# Mutating a nanobody against a Roseovarius DUF6916 protein

The target was a DUF6916 domain-containing protein from Roseovarius.

Target sequence: MKLTAALFEPHVGEDIIVHLDDGTPFPLKLENVNRATGPTAQGPDTDAADCTVFSLGLAGPPQPVIKALTYPMTLPGHDPIHLFISPHAQDDDATYYNIAVT

Starting nanobody, numbered sequentially like the target: QVQLQESGGGLVQAGGSLRLSCAASGNISSILFTGWYRQAPGKEREFVASIERYGSTNYADSVKGRFTISRDNAKNTVYLQMNSLKPEDTAVYYCAVLVVLSRRSYDYYTYWGQGTQVTVSS

Predicted starting complex, target first:
């Protein structure tokens, strides 16, 4: 199934569980969904199902920091999906992660 | 605070079945994830199965098709139905729940049960 920005947008502000290799659940809060606006974008997003190029901003506890890898993750009402998740910033409150979907 | 009560372990012959229960009490509305893990003597604890807040389930490859995780929301209880048991399934089984602790939502904690012994004889 091709992932779309619309799949994630209703879940902004919710905790999403990332499943580590050892079965540990790693919660991340979905902070934002950023639709592509460059040359690869496909017209206006008048139908949310059409946007397939986007990124997700996520935040989790300051520690531990998970490695940049592809992980299974679960959205409400959907089967697990596999996405590459990478840490990109950290402050006293959180570690921030990005998922780029192309 | 969340309290967990595990039950349902015991001795069973190979090919048999058991159902484990993990009853949760306290601040149960904050539970994001309930999982079953097991640890055999001399081995590291390993993931068995999980069920998330919205009902999605996951299973270790070694138990797929034999074990089923489910939840009874009225009783705040998660079950692990274990069928076609093998001697390799012998272990102490632990229930674990992941909760959100604070309004900031970046503050999470995992509560563990005391464990229940499952022994599968050949």
């Amino acid at each position: 199934m091709k992932l779309t920005a619309a799949l994630f947008e209703p879940h902004v502000g919710e905790d999403i569980i990332v499943h580590l290799d050892d079965g540990t659940p790693f919660p991340l809060k979905l902070e934002n969904v950023n639709r592509a606006t460059g040359p690869t974008a496909q017209g206006p997003d008048t139908d949310a199902a059409d946007c397939t190029v986007f990124s997700l901003g996520l935040a989790g506890p300051p520690q531990p920091v998970i490695k940049a890898l592809t992980y299974p993750m679960t959205l409400p009402g959907h089967d697990p999906i596999h996405l590459f998740i990478s840490p990109h910033a950290q402050d006293d409150d959180a570690t921030y992660y990005n998922i780029a979907v192309t | 605070q969340v309290q967990l009560q595990e039950s349902g372990g015991g001795l069973v012959q190979a090919g048999g079945s058991l159902r484990l229960s993990c009853a949760a009490s306290g601040n149960i509305s904050s539970i994001l994830f309930t999982g079953w893990y097991r640890q055999a003597p001399g081995k590291e604890r390993e993931f068995v199965a999980s069920i998330e807040r919205y009902g999605s389930t996951n299973y270790a490859d070694s138990v797929k098709g034999r074990f089923t995780i489910s939840r009874d929301n009225a009783k705040n209880t998660v079950y692990l139905q274990m069928n076609s048991l093998k001697p390799e399934d012998t272990a102490v089984y632990y229930c674990a729940v992941l909760v959100v602790l604070s309004r900031r939502s970046y503050d999470y904690y995992t509560y563990w049960g005391q464990g229940t012994q499952v022994t599968v004889s050949s």

Every structure and outcome described here came from computational prediction, and none was measured in an experiment.

## 1. Glu52Thr and Tyr54Gln

The first design changed two residues in the nanobody's CDR2 loop. Glu52 had lain against target Ile17 and hydrogen-bonded to His19 and Thr74, while binder Tyr54 had rested on target Pro76.

Predicted binding was greatly reduced, so the starting sequence remained the working design. The variant could not be placed reliably on the target. Threonine may have failed to reproduce glutamate's hydrogen bonds, but the loss of the aromatic ring could also have mattered.

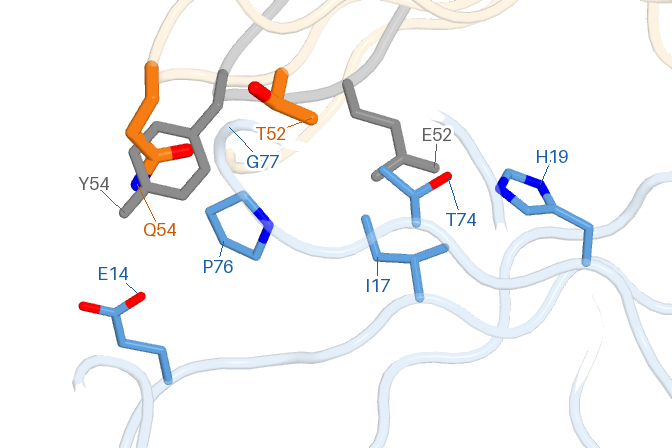
Glu52Thr and Tyr54Gln near target Ile17, His19, Thr74 and Pro76, with old side chains gray, new ones orange and target residues blue. The close-ups each come from a single predicted structure, whose polar contacts are dashed; the discussion ignores those that don't recur across predictions.

## 2. Leu32Asp, Asn58Glu, Ser105Gly and Tyr106Arg

In CDR1, Leu32 had contacted target Asp15 and Ile17. In CDR3, Tyr106 had covered target Lys29, Ala59, Gly60 and Ala94 and hydrogen-bonded to Glu31. Binder Asn58 had only grazed target His19, and Ser105 had no consistent partner.

The modelled interaction got much weaker, and the design was discarded. No trustworthy complex emerged. Plausibly, Asp32 and Arg106 each met a like charge on the target, at Asp15 and Lys29 respectively.

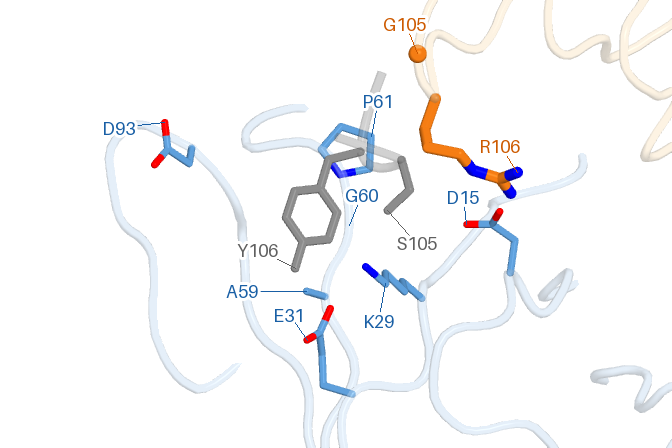
Tyr106Arg and Ser105Gly, superimposed on the earlier pose, near target Lys29, Glu31, Ala59 and Gly60.

## 3. Asn58Ser

This design shortened CDR2 Asn58, which had made glancing contact with target His19.

The mutation was predicted to be deleterious and was not kept. Ser58 formed a hydrogen bond to the backbone of target His78, but binder Leu32 lost its contact with target Ile17. The new bond may have been worth less than the hydrophobic packing lost elsewhere.

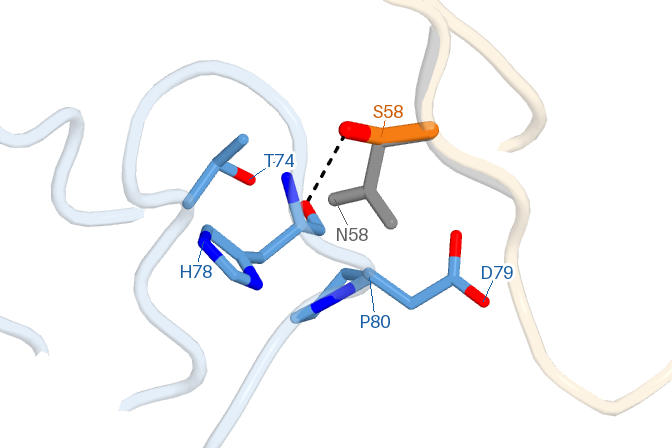
Asn58Ser near target Thr74, His78, Asp79 and Pro80, with the old binder superimposed on the new pose.

## 4. Asn58Asp, Leu98Pro, Ser105Leu and Tyr106Asp

CDR3 Leu98 had sat against target Pro25 and Pro27, and binder Tyr106 had spanned the target patch around Ala59 while bonding to Glu31. Binder Asn58 and Ser105 had made little or no contact.

The combination sharply reduced predicted binding and was dropped. It yielded no dependable binding position. Proline may have distorted the base of CDR3, while Asp106 removed a broad ring and brought negative charge toward target Glu31.

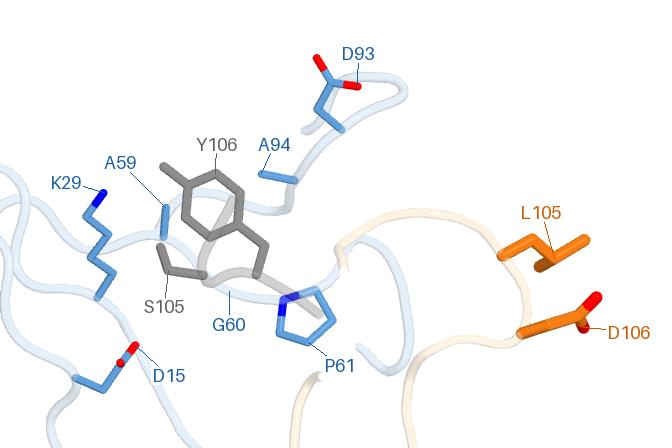
Tyr106Asp and Ser105Leu, overlaid on the earlier pose, near target Lys29, Ala59, Gly60 and Ala94.

## 5. Phe33Met, Asn58Val, Leu98Met and Tyr108Asp

CDR1 Phe33 had touched target His19 and Pro25, Asn58 had brushed His19, and Leu98 had met target Pro25 and Pro27. CDR3 Tyr108 had hydrogen-bonded to target Asp15 and leaned on Pro27 and Pro61.

This set was predicted to be strongly deleterious and was rejected. The binder shifted: both methionines contacted target Pro25, but Val58 and Asp108 had no stable partners. Binder Arg53 gained a salt bridge to target Asp15, while framework Tyr37 and Phe47 lost target Gly23. The salt bridge apparently could not offset the lost aromatic contacts.

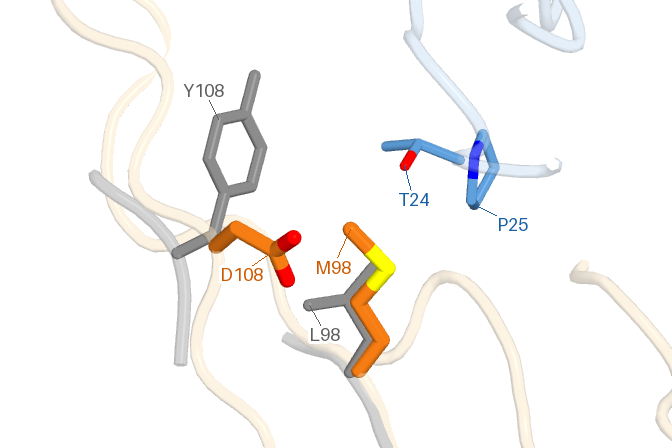
Tyr108Asp and Leu98Met with target Thr24 and Pro25, the old binder overlaid on the new pose.

## 6. Glu52Ala and Leu98Trp

Binder Glu52 had supplied hydrogen bonds to target His19 and Thr74, and binder Leu98 had fitted against target Pro25 and Pro27.

Predicted binding fell steeply, leaving the working design as it was. The complex could not be modelled with confidence. Alanine's side chain cannot hydrogen-bond, and tryptophan may have crowded the prolines; either could explain the loss.

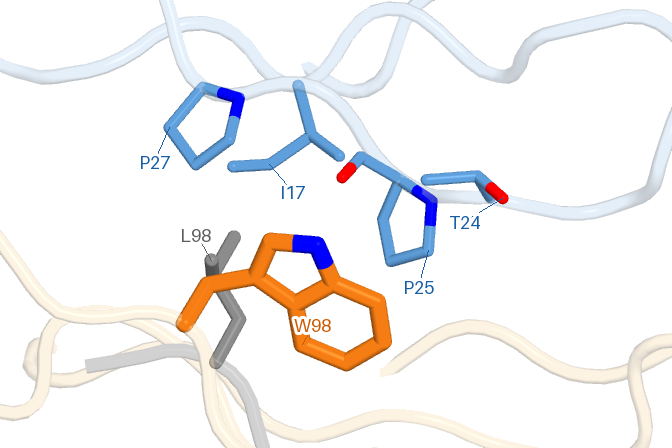
Leu98Trp beside target Ile17, Thr24, Pro25 and Pro27.

## 7. Phe33Trp

A single mutation enlarged the ring at binder position 33, where phenylalanine had contacted target His19 and Pro25.

The modelled interaction got stronger, and this became the working design. Trp33 kept target Pro25 and contacted Ile17 in place of His19. The larger ring probably covered this nonpolar surface better. Because nothing else was mutated, the gain could be assigned to this substitution.

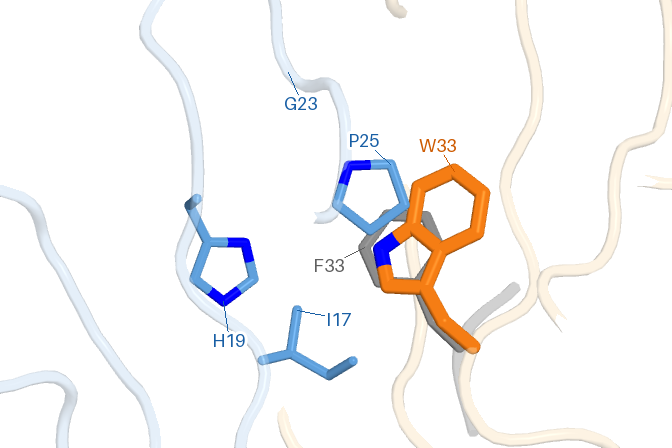
Phe33Trp among target Ile17, His19, Gly23 and Pro25.

## 8. Tyr54Glu and Tyr108Gly

Two binder tyrosines were replaced. Tyr54 had touched target Pro76, and Tyr108 had engaged target Asp15, Pro27 and Pro61.

The pair was predicted to be highly deleterious and was set aside. No reliable arrangement of the two chains was found. Aromatic rings stack well against proline, and neither glutamate nor glycine was likely to replace that surface.

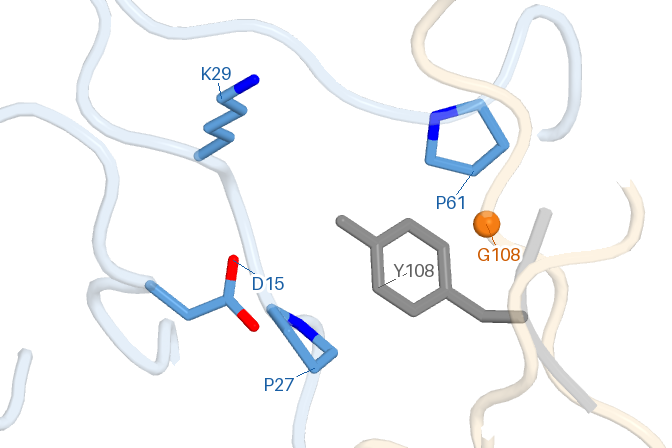
Tyr108Gly beside target Asp15, Pro27, Lys29 and Pro61.

## 9. Glu52Asp, Asn58Ser, Arg103Ser and Ser105Leu

Binder Glu52 had bonded to target His19 and Thr74. CDR3 Arg103 had made a salt bridge with target Asp15 and a hydrogen bond to the Gly13 backbone. Binder Asn58 had skimmed target His19, as Ser105 had target Pro62 and Asp93.

Predicted binding was improved, and all four mutations joined Trp33 in the working design. Asp52 hydrogen-bonded to target Thr74 and Ser103 to target Asp15, while binder Tyr54 gained contact with target Leu75. Ser58 had no lasting partner, and Leu105 only grazed target Asp93.

These contacts did not clearly explain the gain, and no one mutation could be credited. Asn58Ser, unfavorable alone in design 3, was either outweighed or behaved differently among new neighbors.

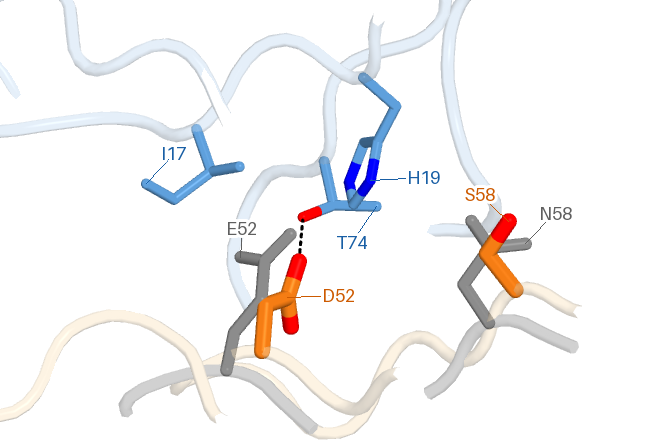
Glu52Asp and Asn58Ser near target Ile17, His19 and Thr74.

## 10. Trp33Glu and Tyr54Asp

Binder Trp33 had covered target Ile17 and Pro25. Binder Tyr54 had by then hydrogen-bonded to target Glu14 and lain along Thr74, Leu75 and Pro76.

The modelled interaction became far weaker, and neither mutation was retained. The binder's position was left uncertain. Acids probably suited these largely nonpolar surfaces poorly, and Asp54 may also have repelled target Glu14.

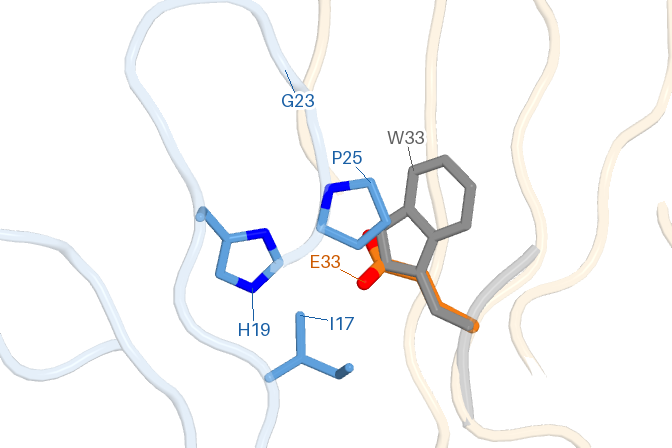
Trp33Glu, superimposed on the earlier pose, near target Ile17, His19, Gly23 and Pro25.

## 11. Arg53His and Tyr54Pro

In CDR2, Arg53 had made only slight contact with target Asp15, whereas Tyr54 had engaged target Glu14 and the stretch from Thr74 to Pro76.

Predicted binding was reduced, so design 9 remained the working design. Neither new residue held a contact, and the binder moved. Its Trp33 and Tyr37 reached target His19, but Leu32 left target Asp15 and Ile17, and Phe47 left target Gly23. Losing the tyrosine ring, or constraining the loop with proline, may have loosened CDR2's hold.

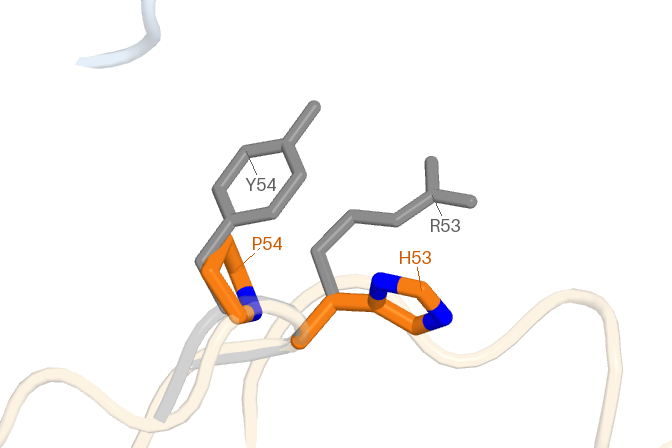
Tyr54Pro and Arg53His, with the old binder overlaid on the new pose and no target residue near enough to draw.

## 12. Leu32Ile, Tyr54Phe, Tyr106Leu and Tyr108Phe

Binder Leu32 had touched target Asp15 and Ile17. Besides their packing, binder Tyr54, Tyr106 and Tyr108 had hydrogen-bonded to target Glu14, Glu31 and Asp15, respectively.

These changes were predicted to be severely deleterious and were not adopted. In a shifted pose, Ile32 scarcely reached target Asp15 and Phe54 had no stable contact. Leu106 kept target Ala59, Gly60 and Ala94, and Phe108 kept target Pro27 and Pro61, but the bonds to the acids were gone. Binder Asp52 also lost its bond to target Thr74. This suggested that the tyrosine hydroxyls mattered alongside hydrophobic bulk, although none was tested alone.

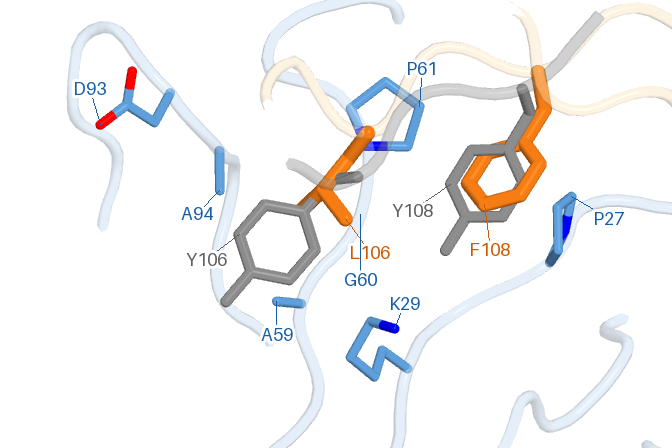
Tyr106Leu and Tyr108Phe near target Pro27, Ala59, Gly60, Pro61 and Ala94.

## 13. Asp52Arg, Tyr54Trp, Leu105Met and Tyr108Met

In CDR2, Asp52 had bonded to target Thr74, and Tyr54 had contacted target Glu14 and Thr74 through Pro76. In CDR3, Leu105 had brushed target Asp93, and Tyr108 had engaged target Asp15, Pro27 and Pro61.

A large reduction in predicted binding ruled this design out. It gave no credible bound structure. Reversing the charge and adding length at position 52 was one likely cause, with the two lost tyrosines possibly contributing.

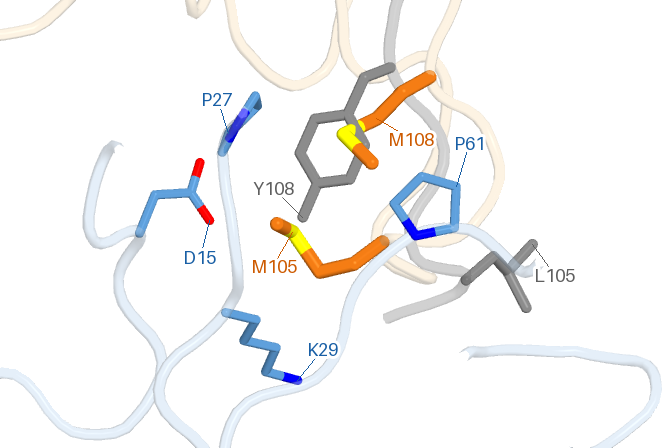
Tyr108Met and Leu105Met with target Asp15, Pro27, Lys29 and Pro61.

## 14. Leu32Pro, Arg53Leu, Ser103Glu and Arg104Phe

Three of these binder residues had faced target Asp15: Ser103 hydrogen-bonded to it, Arg53 grazed it, and Leu32 touched both it and target Ile17. Binder Arg104 had just reached target Lys29.

The modelled interaction weakened greatly, and the working design stood. With no reliable pose, new contacts could not be assigned. Removing two arginines and adding glutamate may have created repulsion near target Asp15, and proline could have bent CDR1.

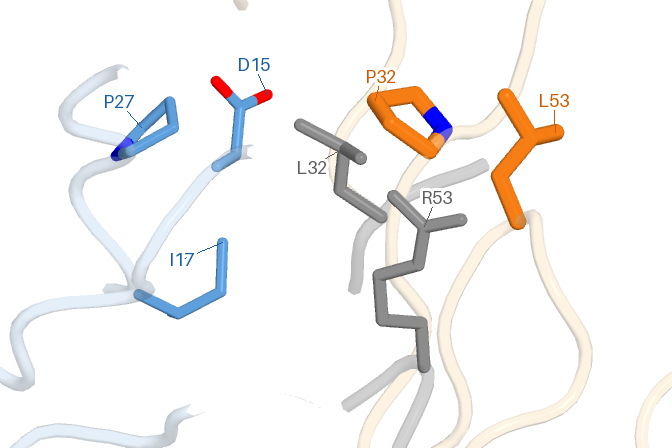
Leu32Pro and Arg53Leu near target Asp15, Ile17 and Pro27.

## 15. Trp33Leu and Leu98Asp

Binder Trp33 and Leu98 had shared target Pro25, with the former also touching target Ile17 and the latter Pro27.

Together the mutations were predicted to be strongly deleterious, and both were discarded. The variant found no well-defined position. Leucine offered less surface than tryptophan, and burying aspartate against prolines was probably costly.

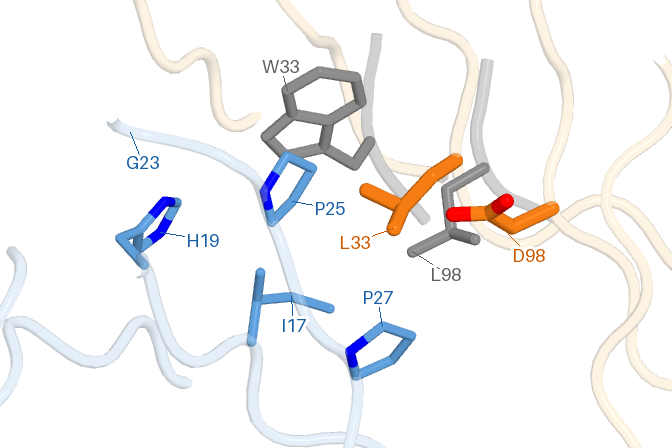
Trp33Leu and Leu98Asp beside target Ile17, His19, Pro25 and Pro27.

## 16. Ser56Gly and Leu98Ala

Both mutations trimmed side chains. CDR2 Ser56 had rested against target Thr74, and CDR3 Leu98 against target Pro25 and Pro27.

The pair was predicted to be beneficial and entered the working design. Gly56 only skimmed target His19 and Thr74, and Ala98 made no steady contact, but the binder settled differently. Its Trp33 gained target Thr24 and a hydrogen bond to the Pro25 backbone, and its Leu32 reached target Pro27. Both left target Ile17, and binder Ser103 lost its bond to target Asp15. The smaller residues may have made room for their neighbors to fit better, though their separate roles were unresolved.

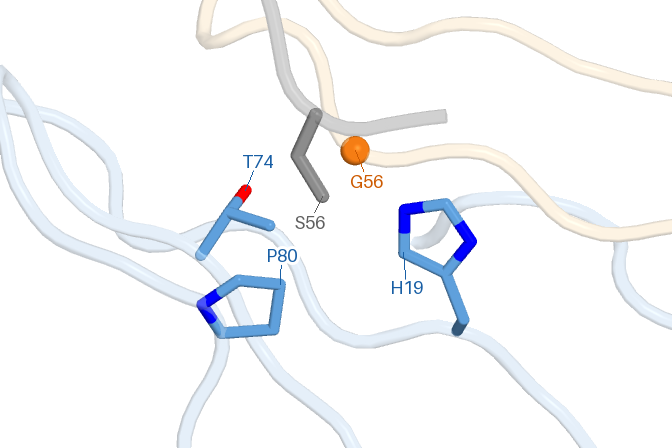
Ser56Gly near target His19, Thr74 and Pro80.

## 17. Asp52Asn and Gly56Ser

This design neutralized binder Asp52, which had touched target Ile17 and hydrogen-bonded to His19 and Thr74. It also restored serine where Gly56 had lightly contacted those last two residues.

Predicted binding was drastically reduced, and the design was rejected. No convincing complex formed. The hydrogen bonds may have depended on a charged acceptor, or serine may no longer have fitted the shifted pose.

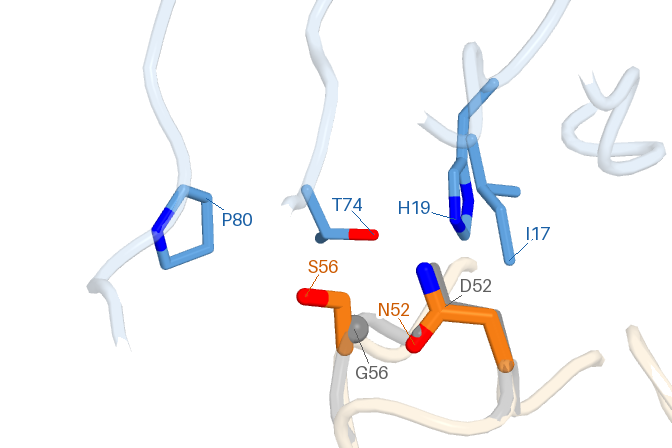
Asp52Asn and Gly56Ser, overlaid on the earlier pose, near target Ile17, His19, Thr74 and Pro80.

## What the predictions favored

Design 16 was the best overall, with a confidently modelled interface and much stronger predicted binding than the start. It carried Phe33Trp, Glu52Asp, Ser56Gly, Asn58Ser, Leu98Ala, Arg103Ser and Ser105Leu.

Final sequence: QVQLQESGGGLVQAGGSLRLSCAASGNISSILWTGWYRQAPGKEREFVASIDRYGGTSYADSVKGRFTISRDNAKNTVYLQMNSLKPEDTAVYYCAVAVVLSSRLYDYYTYWGQGTQVTVSS

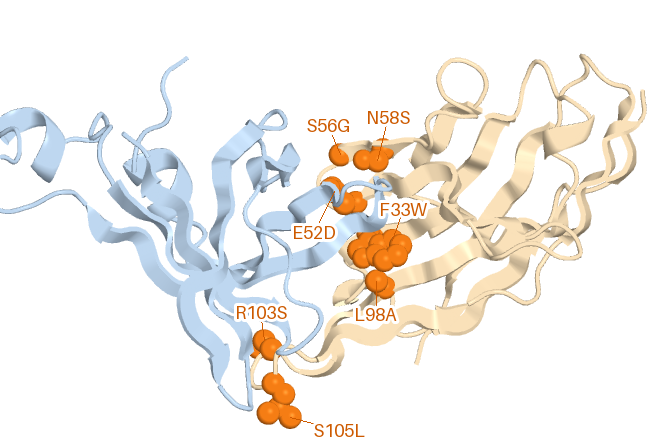
The final complex, with the target pale blue, the binder pale orange and side chains that differ from the start as orange spheres.

The predictions favored aromatic binder residues against the target's prolines. Trp33, the only substitution beneficial on its own, covered target Thr24, Pro25 and Pro27. Tyrosine was favored at 54, against target Asp15, Ile17 and Thr74 through Pro76; at 106, spanning target Lys29, Ala59 through Pro61 and Ala94 while bonding to Glu31; and at 108, against target Pro27 and Pro61. Binder Leu32 also met target Pro27, while binder Tyr37, Phe47, Ser50 and Ser58 lined the target segment around Gly23.

Binder position 52 appeared to need an acid to accept hydrogen bonds from target His19 and Thr74, and small residues at 56 and 98 were favored as a pair. The predictions disfavored designs that removed that acid, replaced the interface tyrosines, put acids at binder positions 32, 33 or 98, or introduced proline at 32, 54 or 98. Those warnings all came from combined mutations, so each was less certain for any single position.